# Mutational analysis of a nanobody designed against a Hafnia LuxR family regulator

The surface covered by the nanobody on its target, a LuxR family transcriptional regulator from Hafnia, comprised the N-terminal strand, a helical face bearing hydrophobic and acidic side chains, and neighbouring loops rich in aspartate. All structures and binding outcomes described here were computational estimates, and none was measured experimentally.

Target sequence: MNLISYTEDYYLESAISHMIFASEIENTTDTMDKNSVDSLFDHIILFNDKKPSDNLLLLSNCHDFKPGDKILVISDIVTVEIIGRFIREQCELMVKSIKSIVPNGLVTFMFRPYEKENVFLCGTHYKPLLTHTEKTFLQSLRTAQANRELIEKLKTKTASSHKRNIMRKMGMLHTQALLSYINTTSFPHVLAHL

Starting nanobody sequence: QVQLAETGGGLVQPGGARTLSCAASESIFRIYPMGWYRQAPGKPRELVAEIKSNGRAYYGDSLKGRFTISRDNAANTVNLQMNNLAPEDTALYYCNANRYWGGKKNEYWGQGTQVTVSS

Structure prediction before any mutation:
């Protein structure tokens, strides 16, 4: 199994690494657990949720995926619909929250049989997620981050409606998630895939 | 210390069959995706087949269903069954094990075994 880590949370990375290694060791006994993480997935990807656009760009340049590969992404920010646009190969994709992996400060993989049926098929043709107007708004908002007067002008009812629709389409619960996307040099490239 | 060892190479007539075997250390076999690569003289090394530790296989495009990769968990071996061999299949065949871990590629290569298809 591959562990691809973009996170700067070294405690999370270490804990996941040890858990995967323990699972791999247990599956060398005469009994293979079909619900173990190494039986269910070929790649585990740890996102840096402070830099979602950088991680998505790195995925778009990844050539290690093969057709039929099974991918688990750990993130609280990105959705399967977004990530799937950045994986070229026809893979099976699942996204899980960090909170579902680290209940009560303990790192654990808790997969129920019917959760493995909630996979997204990537590497297909996608309709645009965002309209041209919504893309133009995000570019304006990114530019306005450097100009407080322009930021105030973008607080109109129309601007609030665009922001709300974009956040809904991208599965964002908080404005800070949107700012995490747009505040990097990677964002214009990412926006082209949406 | 040899971590991957290939066997089963040699001279084969056109249309013939041959099975290559790669013995691995238990620590590599248990954890790593394993596969076969080949290199003909003056050509780049190419993927022949890869098999995951969970048994799922992937094949290079040039093989057209003539080759089959399998795992023998009792022997810690990865086997490549080659059928309907042609002169174009003449190459040095390498066993490989590799994975990414934390953004670093860990990789092992065998010494290679020669397969020669003579007309």
């Amino acid at each position: 199994m591959n562990l691809i880590s973009y996170t700067e949370d070294y405690y999370l990375e270490s804990a996941i690494s040890h858990m995967i290694f323990a699972s791999e060791i247990e599956n060398t006994t005469d009994t293979m657990d079909k619900n173990s993480v190494d039986s269910l997935f070929d790649h585990i990807i740890l996102f840096n949720d402070k830099k979602p656009s950088d991680n998505l760009l790195l995925l778009s340049n990844c050539h290690d995926f093969k057709p039929g590969d099974k991918i688990l992404v750990i993130s609280d920010i990105v959705t399967v619909e977004i990530i799937g646009r950045f994986i070229r190969e026809q893979c099976e994709l699942m996204v899980k929250s960090i909170k579902s992996i680290v209940p009560n400060g303990l790192v654990t993989f808790m997969f129920r049989p019917y959760e493995k049926e909630n996979v997204f098929l990537c590497g297909t043709h996608y309709k645009p997620l965002l309209t041209h107007t919504e893309k133009t708004f995000l570019q304006s908002l990114r530019t306005a981050q450097a100009n407080r007067e322009l930021i105030e002008k973008l607080k109109t009812k129309t601007a609030s409606s665009h922001k709300r629709n974009i956040m809904r389409k991208m599965g964002m619960l908080h404005t800070q998630a949107l700012l995490s996307y747009i505040n990097t040099t990677s964002f214009p490239h990412v926006l082209a895939h949406l | 210390q040899v971590q991957l060892a290939e066997t089963g190479g040699g001279l084969v007539q056109p249309g013939g069959a041959r099975t290559l075997s790669c013995a691995a250390s238990e620590s590599i076999f248990r954890i790593y995706p394993m596969g076969w690569y080949r290199q003909a003289p003056g050509k780049p090394r190419e993927l022949v087949a890869e098999i995951k530790s969970n048994g799922r296989a992937y094949y290079g495009d040039s093989l057209k269903g003539r080759f089959t990769i399998s795992r023998d968990n009792a022997a810690n071996t990865v086997n490549l069954q080659m059928n309907n061999l042609a002169p174009e299949d003449t190459a040095l065949y390498y066993c490989n094990a590799n994975r990414y871990w934390g953004g670093k590629k860990n990789e092992y290569w065998g010494q290679g075994t020669q397969v020669t298809v003579s007309s």

Residues were numbered sequentially along each chain, without an antibody numbering scheme. All mutations were in the nanobody. Each round was made from and compared with the current lead, initially the starting design.

## 1. Tyr58 to Asp

Mutating Tyr58 to Asp in CDR2 greatly decreased predicted affinity, and the change was dropped. The tyrosine had rested against target Lys66 and Pro67, whereas the variant could not be placed reliably. Aspartate might pair with a lysine, but it lacks the ring's broad packing surface and may have been repelled by target Asp69.

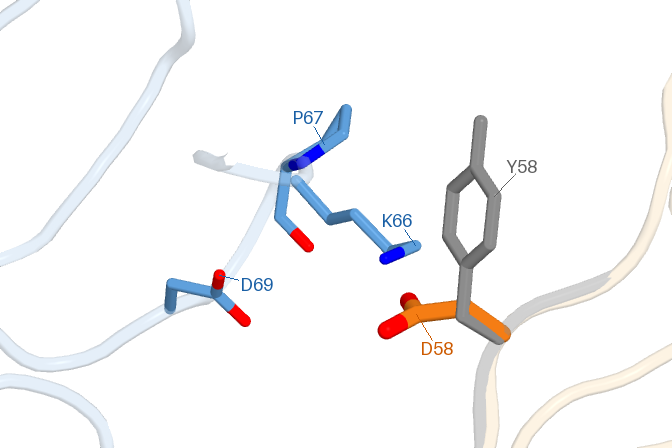
Tyr58 to Asp overlaid on the earlier pose, with the old side chain in gray, the new one in orange, and target Lys66, Pro67 and Asp69 in blue. Dashes in these pictures mark polar contacts in a single prediction; the text follows the consensus of the predictions, so the two can differ.

## 2. Arg99 to Asn and Trp101 to Val

Together, Arg99 to Asn and Trp101 to Val in CDR3 were expected to reduce affinity sharply, so the lead stood. Arg99 had formed a salt bridge with target Glu24 and a hydrogen bond to the target Met1 backbone, while Trp101 lay against target Leu3, Ser17 and Ile20. No dependable binding mode emerged. The shorter side chains probably could not reach these partners, although their effects were not separated.

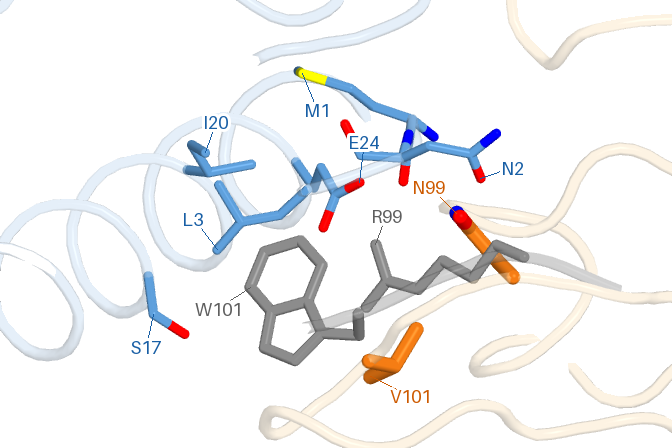
Arg99 to Asn and Trp101 to Val overlaid on the earlier pose, near target Met1, Leu3, Ser17, Ile20 and Glu24.

## 3. Lys52 to Tyr and Arg56 to Lys

Lys52 to Tyr and Arg56 to Lys in CDR2 caused a large decrease in predicted affinity and were discarded. Both original residues had formed salt bridges with target Asp69, and Arg56 also engaged target Asp42 and the Gly68 backbone. The variant's placement was uncertain. Tyrosine removed a positive charge and lysine offered fewer hydrogen bond donors than arginine, either of which could have weakened this network.

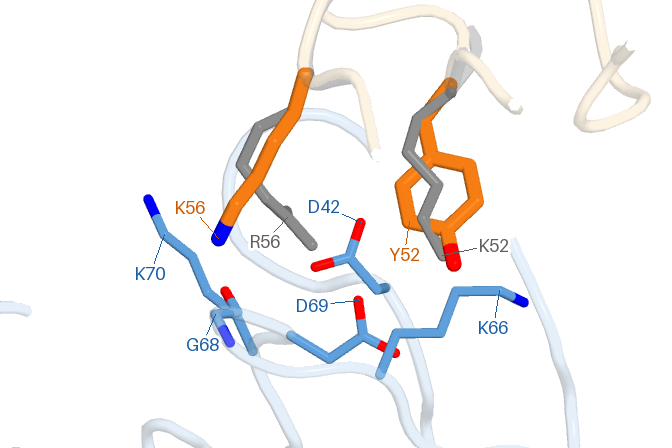
Lys52 to Tyr and Arg56 to Lys superimposed on the earlier pose, beside target Asp42, Gly68 and Asp69.

## 4. Trp101 to Ser and Gly102 to Tyr

With Trp101 to Ser and Gly102 to Tyr, predicted affinity decreased steeply, and neither was retained. In the lead, Gly102 made a backbone hydrogen bond with target Leu3, next to the tryptophan's packing site. The variant gave no convincing complex. Serine probably left that site unfilled, and tyrosine may have hindered the close approach of the two backbones.

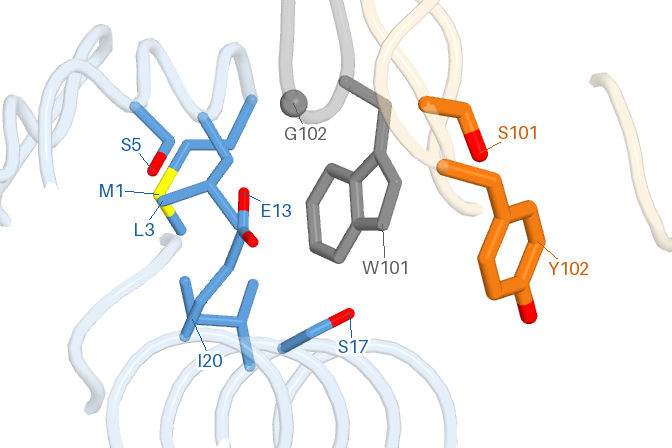
Trp101 to Ser and Gly102 to Tyr overlaid on the earlier pose, with target Leu3, Ser5, Ser17 and Ile20.

## 5. Asn54 to Arg

Asn54 to Arg in CDR2 left predicted affinity about the same and was not adopted. Asparagine had only grazed target Met32, Asp38, Ser39 and Asp42. The longer arginine lay against target Met32 and Leu40, and binder Glu50 gained packing with target Lys66. Arginine formed no salt bridge with the nearby aspartates, which may explain why the added charge brought no benefit.

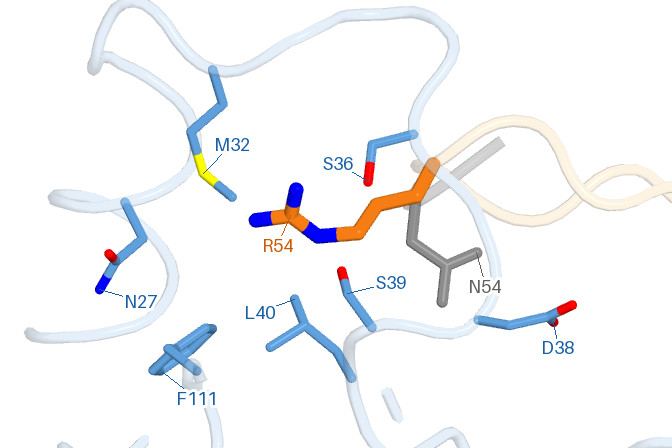
Asn54 to Arg among target residues including Met32, Asp38, Ser39 and Leu40.

## 6. Ser53 to Thr and Gly103 to Ser

Ser53 to Thr in CDR2 and Gly103 to Ser in CDR3 increased predicted affinity, and this variant became the current lead. Both positions made only marginal contacts, which shifted from target Met32 to Asp38 for residue 53 and from target Leu3 to Ser5 for residue 103.

Elsewhere, binder Tyr100 gained packing against target Ile4 and binder Gly102 gained a backbone hydrogen bond with target Ser5, while binder Ile31 lost its packing against target Glu24. The benefit may therefore have been indirect, arising from longer pairing between CDR3 and the target strand.

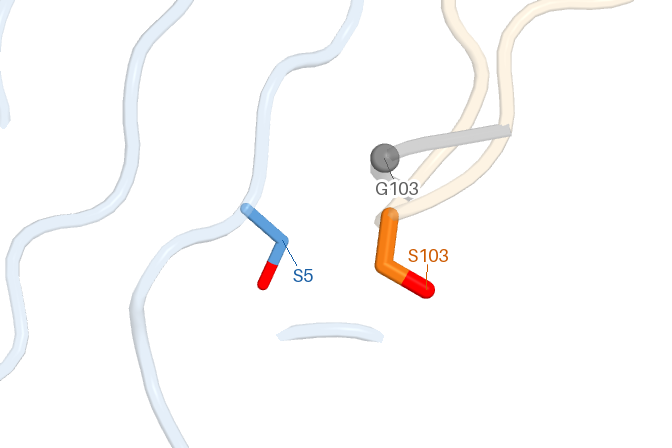
Gly103 to Ser beside target Ser5.

## 7. Arg99 to Met

On its own, Arg99 to Met was expected to reduce affinity greatly, and arginine was kept. No reliable pose was found for the variant. Methionine is long and flexible but can reproduce neither the salt bridge to target Glu24 nor the hydrogen bond to the target Met1 backbone, suggesting that this position needed charge and donor groups as well as reach.

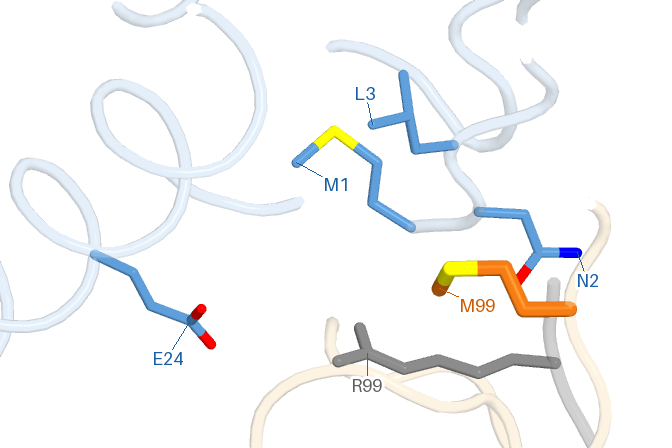
Arg99 to Met with target Met1, Asn2, Leu3 and Glu24.

## 8. Ile31 to Arg

Ile31 to Arg in CDR1 was expected to enhance affinity and was carried forward. In the preceding lead, isoleucine had only brushed target Met1 and Glu24. Arginine packed against target Phe21 and formed a salt bridge with Glu24, while binder Asn54 gained a hydrogen bond to the target Asp38 backbone. An aliphatic stem with a charged tip appeared well suited to a helix presenting aromatic and acidic groups side by side.

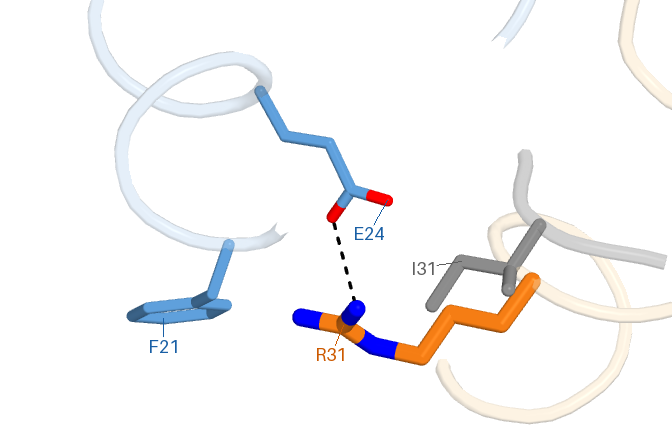
Ile31 to Arg next to target Phe21 and Glu24.

## 9. Tyr32 to Phe and Lys104 to Arg

After Tyr32 to Phe in CDR1 and Lys104 to Arg in CDR3, predicted affinity was essentially unchanged, and the lead was retained. Neither position touched the target consistently before or after, although binder Glu50 gained a salt bridge with target Lys66. These conservative mutations apparently lay too far from the target to matter much.

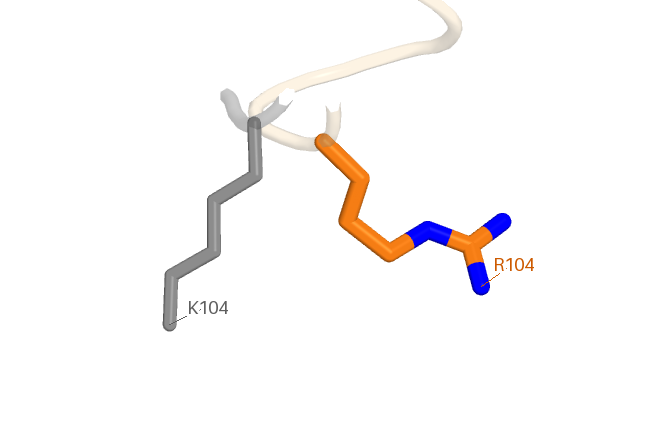
Lys104 to Arg, with no target residue close enough to be drawn.

## 10. Lys52 to Arg and Ser103 to Gly

Combining Lys52 to Arg with the reversion Ser103 to Gly decreased predicted affinity, so both were set aside. Arg52 kept the salt bridge with target Asp69 and added a hydrogen bond to the target Asp64 backbone, while residue 103 still only skimmed target Ser5.

Binder Asn54 gained a hydrogen bond to target Asp42, but binder Trp101 lost one to target Ser17, and binder Arg56 came near the like charge of target Lys70. The bulkier arginine may have disturbed its neighbours, or glycine may have loosened CDR3.

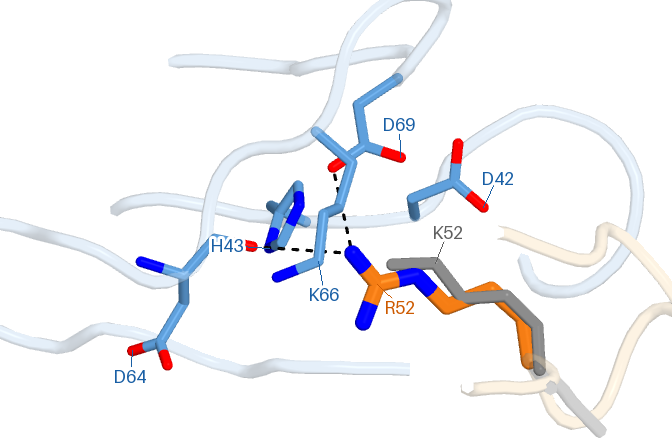
Lys52 to Arg with target Asp42, His43, Asp64, Lys66 and Asp69.

## 11. Trp101 to Tyr and Gly102 to His

Trp101 to Tyr with Gly102 to His markedly decreased predicted affinity and was not kept. Tryptophan had covered target Met1, Leu3, Ser17 and Ile20 and hydrogen bonded to Ser17, whereas tyrosine lay against target Phe21. His102 packed against and hydrogen bonded to target Ser17, in place of glycine's backbone bonds with target Leu3 and Ser5. Binder Ser103 gained a hydrogen bond to target Glu13. The loop seemed to have shifted from the strand toward the helix, where the new contacts did not compensate.

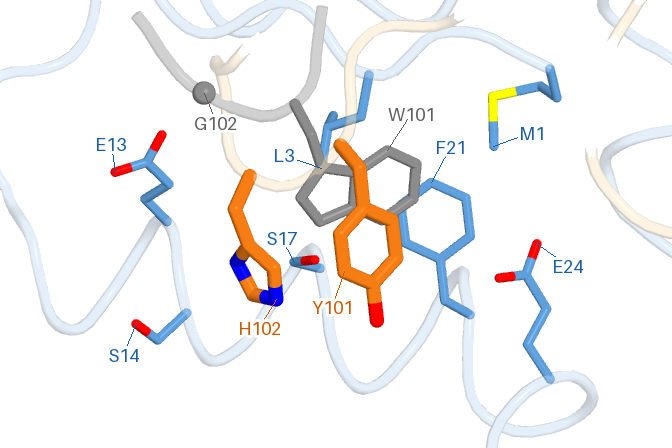
Trp101 to Tyr and Gly102 to His near target Leu3, Glu13, Ser17 and Phe21.

## 12. Glu50 to Tyr, Asn54 to Tyr, Trp101 to Met and Lys105 to His

The combination of Glu50 to Tyr, Asn54 to Tyr, Trp101 to Met and Lys105 to His was expected to reduce affinity severely and was rejected. In the lead, Glu50 lightly touched target Lys66, Asn54 bonded to the target Asp38 backbone, and Lys105 formed a salt bridge with target Asp64. The variant had no well-defined pose. Loss of that salt bridge or of the tryptophan's flat surface was a plausible cause, but no mutation could be singled out.

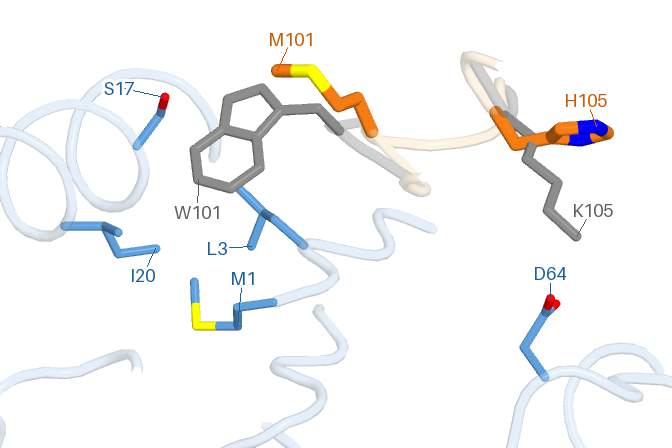
Trp101 to Met and Lys105 to His overlaid on the earlier pose, with target Leu3, Ser17, Ile20 and Asp64.

## 13. Tyr58 to Lys

Tyr58 to Lys produced a large decrease in predicted affinity, leaving the lead unchanged. The ring had packed against target Lys66, and the variant could not be positioned with confidence. Repulsion between lysines may have contributed, but aspartate had also fared badly here, so loss of aromatic packing was the simpler explanation for both.

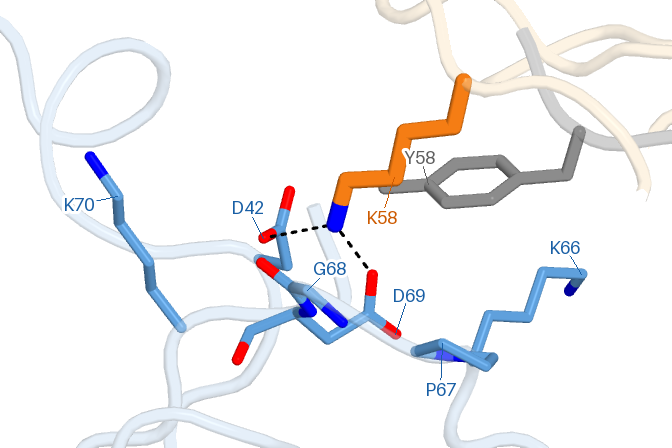
Tyr58 to Lys near target Lys66, Pro67, Asp69 and Lys70.

## 14. Lys52 to Arg and Gly102 to Pro

When Lys52 to Arg was paired with Gly102 to Pro, predicted affinity decreased sharply, and the pair was dropped. Lys52 had formed a salt bridge with target Asp69, and Gly102 had paired with the backbone of target Leu3 and Ser5. No trustworthy complex was obtained. Proline lacks an amide hydrogen and restricts the backbone, so it could have broken the strand pairing, though its effect was not isolated.

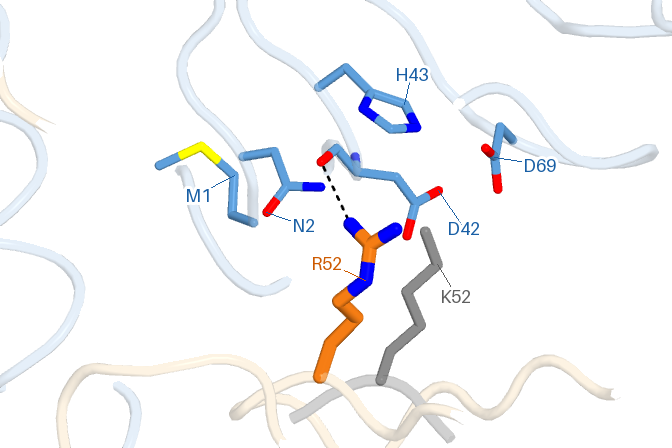
Lys52 to Arg with target Met1, Asn2, Asp42, His43 and Asp69.

## 15. Pro33 to Thr, Ala57 to Thr, Lys104 to Arg and Asn106 to Tyr

Pro33 to Thr in CDR1, Ala57 to Thr in CDR2, and Lys104 to Arg and Asn106 to Tyr in CDR3 together increased predicted affinity, and all entered the current lead. Pro33 had made glancing contact with target Met1, but none of the new residues engaged the target steadily.

Binder Arg31 gained a backbone hydrogen bond with target Met1 and packing against Glu24, and binder Glu50 packed against target Lys66. Meanwhile, binder Arg56 lost its salt bridge to target Asp69 and binder Trp101 its hydrogen bond to target Ser17. Removing proline may have let CDR1 settle differently, but the contacts did not clearly explain the gain.

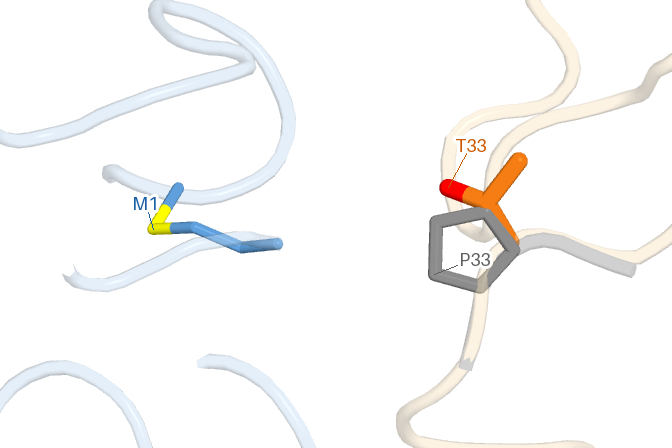
Pro33 to Thr beside target Met1.

## 16. Thr53 to Ser

Reverting Thr53 to Ser made no appreciable difference to predicted affinity, and threonine stayed. In the lead it hydrogen bonded to target Asp38, whereas serine only grazed target Met1 and Met32. That bond therefore seemed to contribute little.

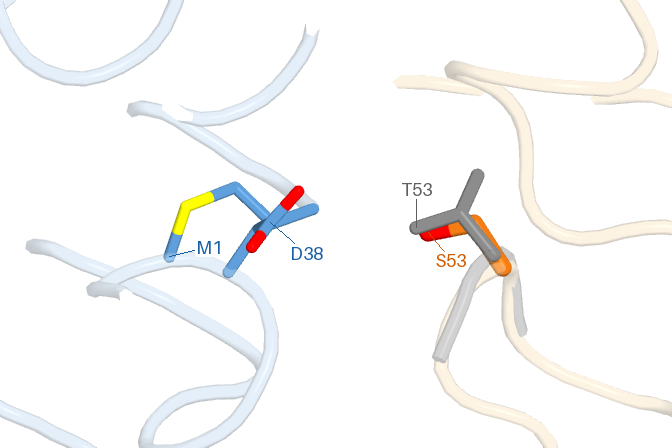
Thr53 to Ser with target Met1 and Asp38.

## 17. Arg31 to Lys, Thr53 to Ile, Tyr58 to Arg and Trp101 to Ile

Arg31 to Lys, Thr53 to Ile, Tyr58 to Arg and Trp101 to Ile were jointly expected to reduce affinity greatly, and none was kept. Arg31 had contacted target Met1 and Glu24, Thr53 had bonded to target Asp38, and the aromatic residues had covered the target patches around Pro67 and Ile20. The variant's binding mode was unresolved. Earlier rounds made loss of the rings a likely contributor, although the individual effects remained unknown.

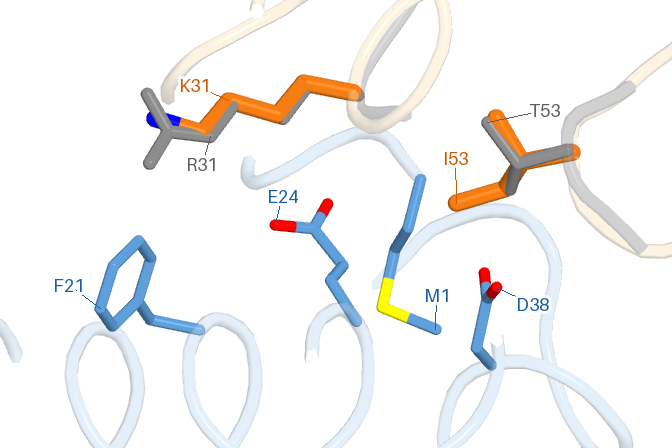
Arg31 to Lys and Thr53 to Ile overlaid on the earlier pose, with target Met1, Phe21, Glu24 and Asp38.

## Final design and interface preferences

The best design was the lead from round 15, which had a confidently modelled interface and far higher predicted affinity than the start. It carried Ile31 to Arg, Pro33 to Thr, Ser53 to Thr, Ala57 to Thr, Gly103 to Ser, Lys104 to Arg and Asn106 to Tyr.

Final nanobody sequence: QVQLAETGGGLVQPGGARTLSCAASESIFRRYTMGWYRQAPGKPRELVAEIKTNGRTYYGDSLKGRFTISRDNAANTVNLQMNNLAPEDTALYYCNANRYWGSRKYEYWGQGTQVTVSS

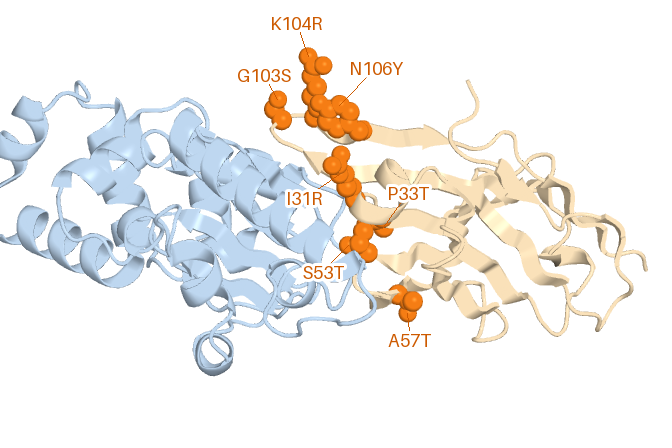
The final complex, with the target in pale blue, the nanobody in pale orange, and side chains that differ from the start as orange spheres.

The predictions favored a CDR3 that paired with the target's N-terminal strand through the backbones of binder Tyr100 and Gly102, with Trp101 spanning target Leu3, Ser17 and Ile20. Around this core they favored positive side chains facing target acids: binder Arg31 and Arg99 near Glu24, Lys52 at Asp69, Arg56 at Asp42 and Lys105 at Asp64. The aromatic ring of binder Tyr58 covered target Lys66 and Pro67. Single mutations gave the clearest support for Arg31, Tyr58 and Arg99, while positions 53 and 54 tolerated some change.

The predictions argued against a neutral residue at binder position 99 and against a charged one at position 58. They also disfavored every variant that replaced Trp101, Gly102 or Lys52, although those residues were only ever changed alongside others.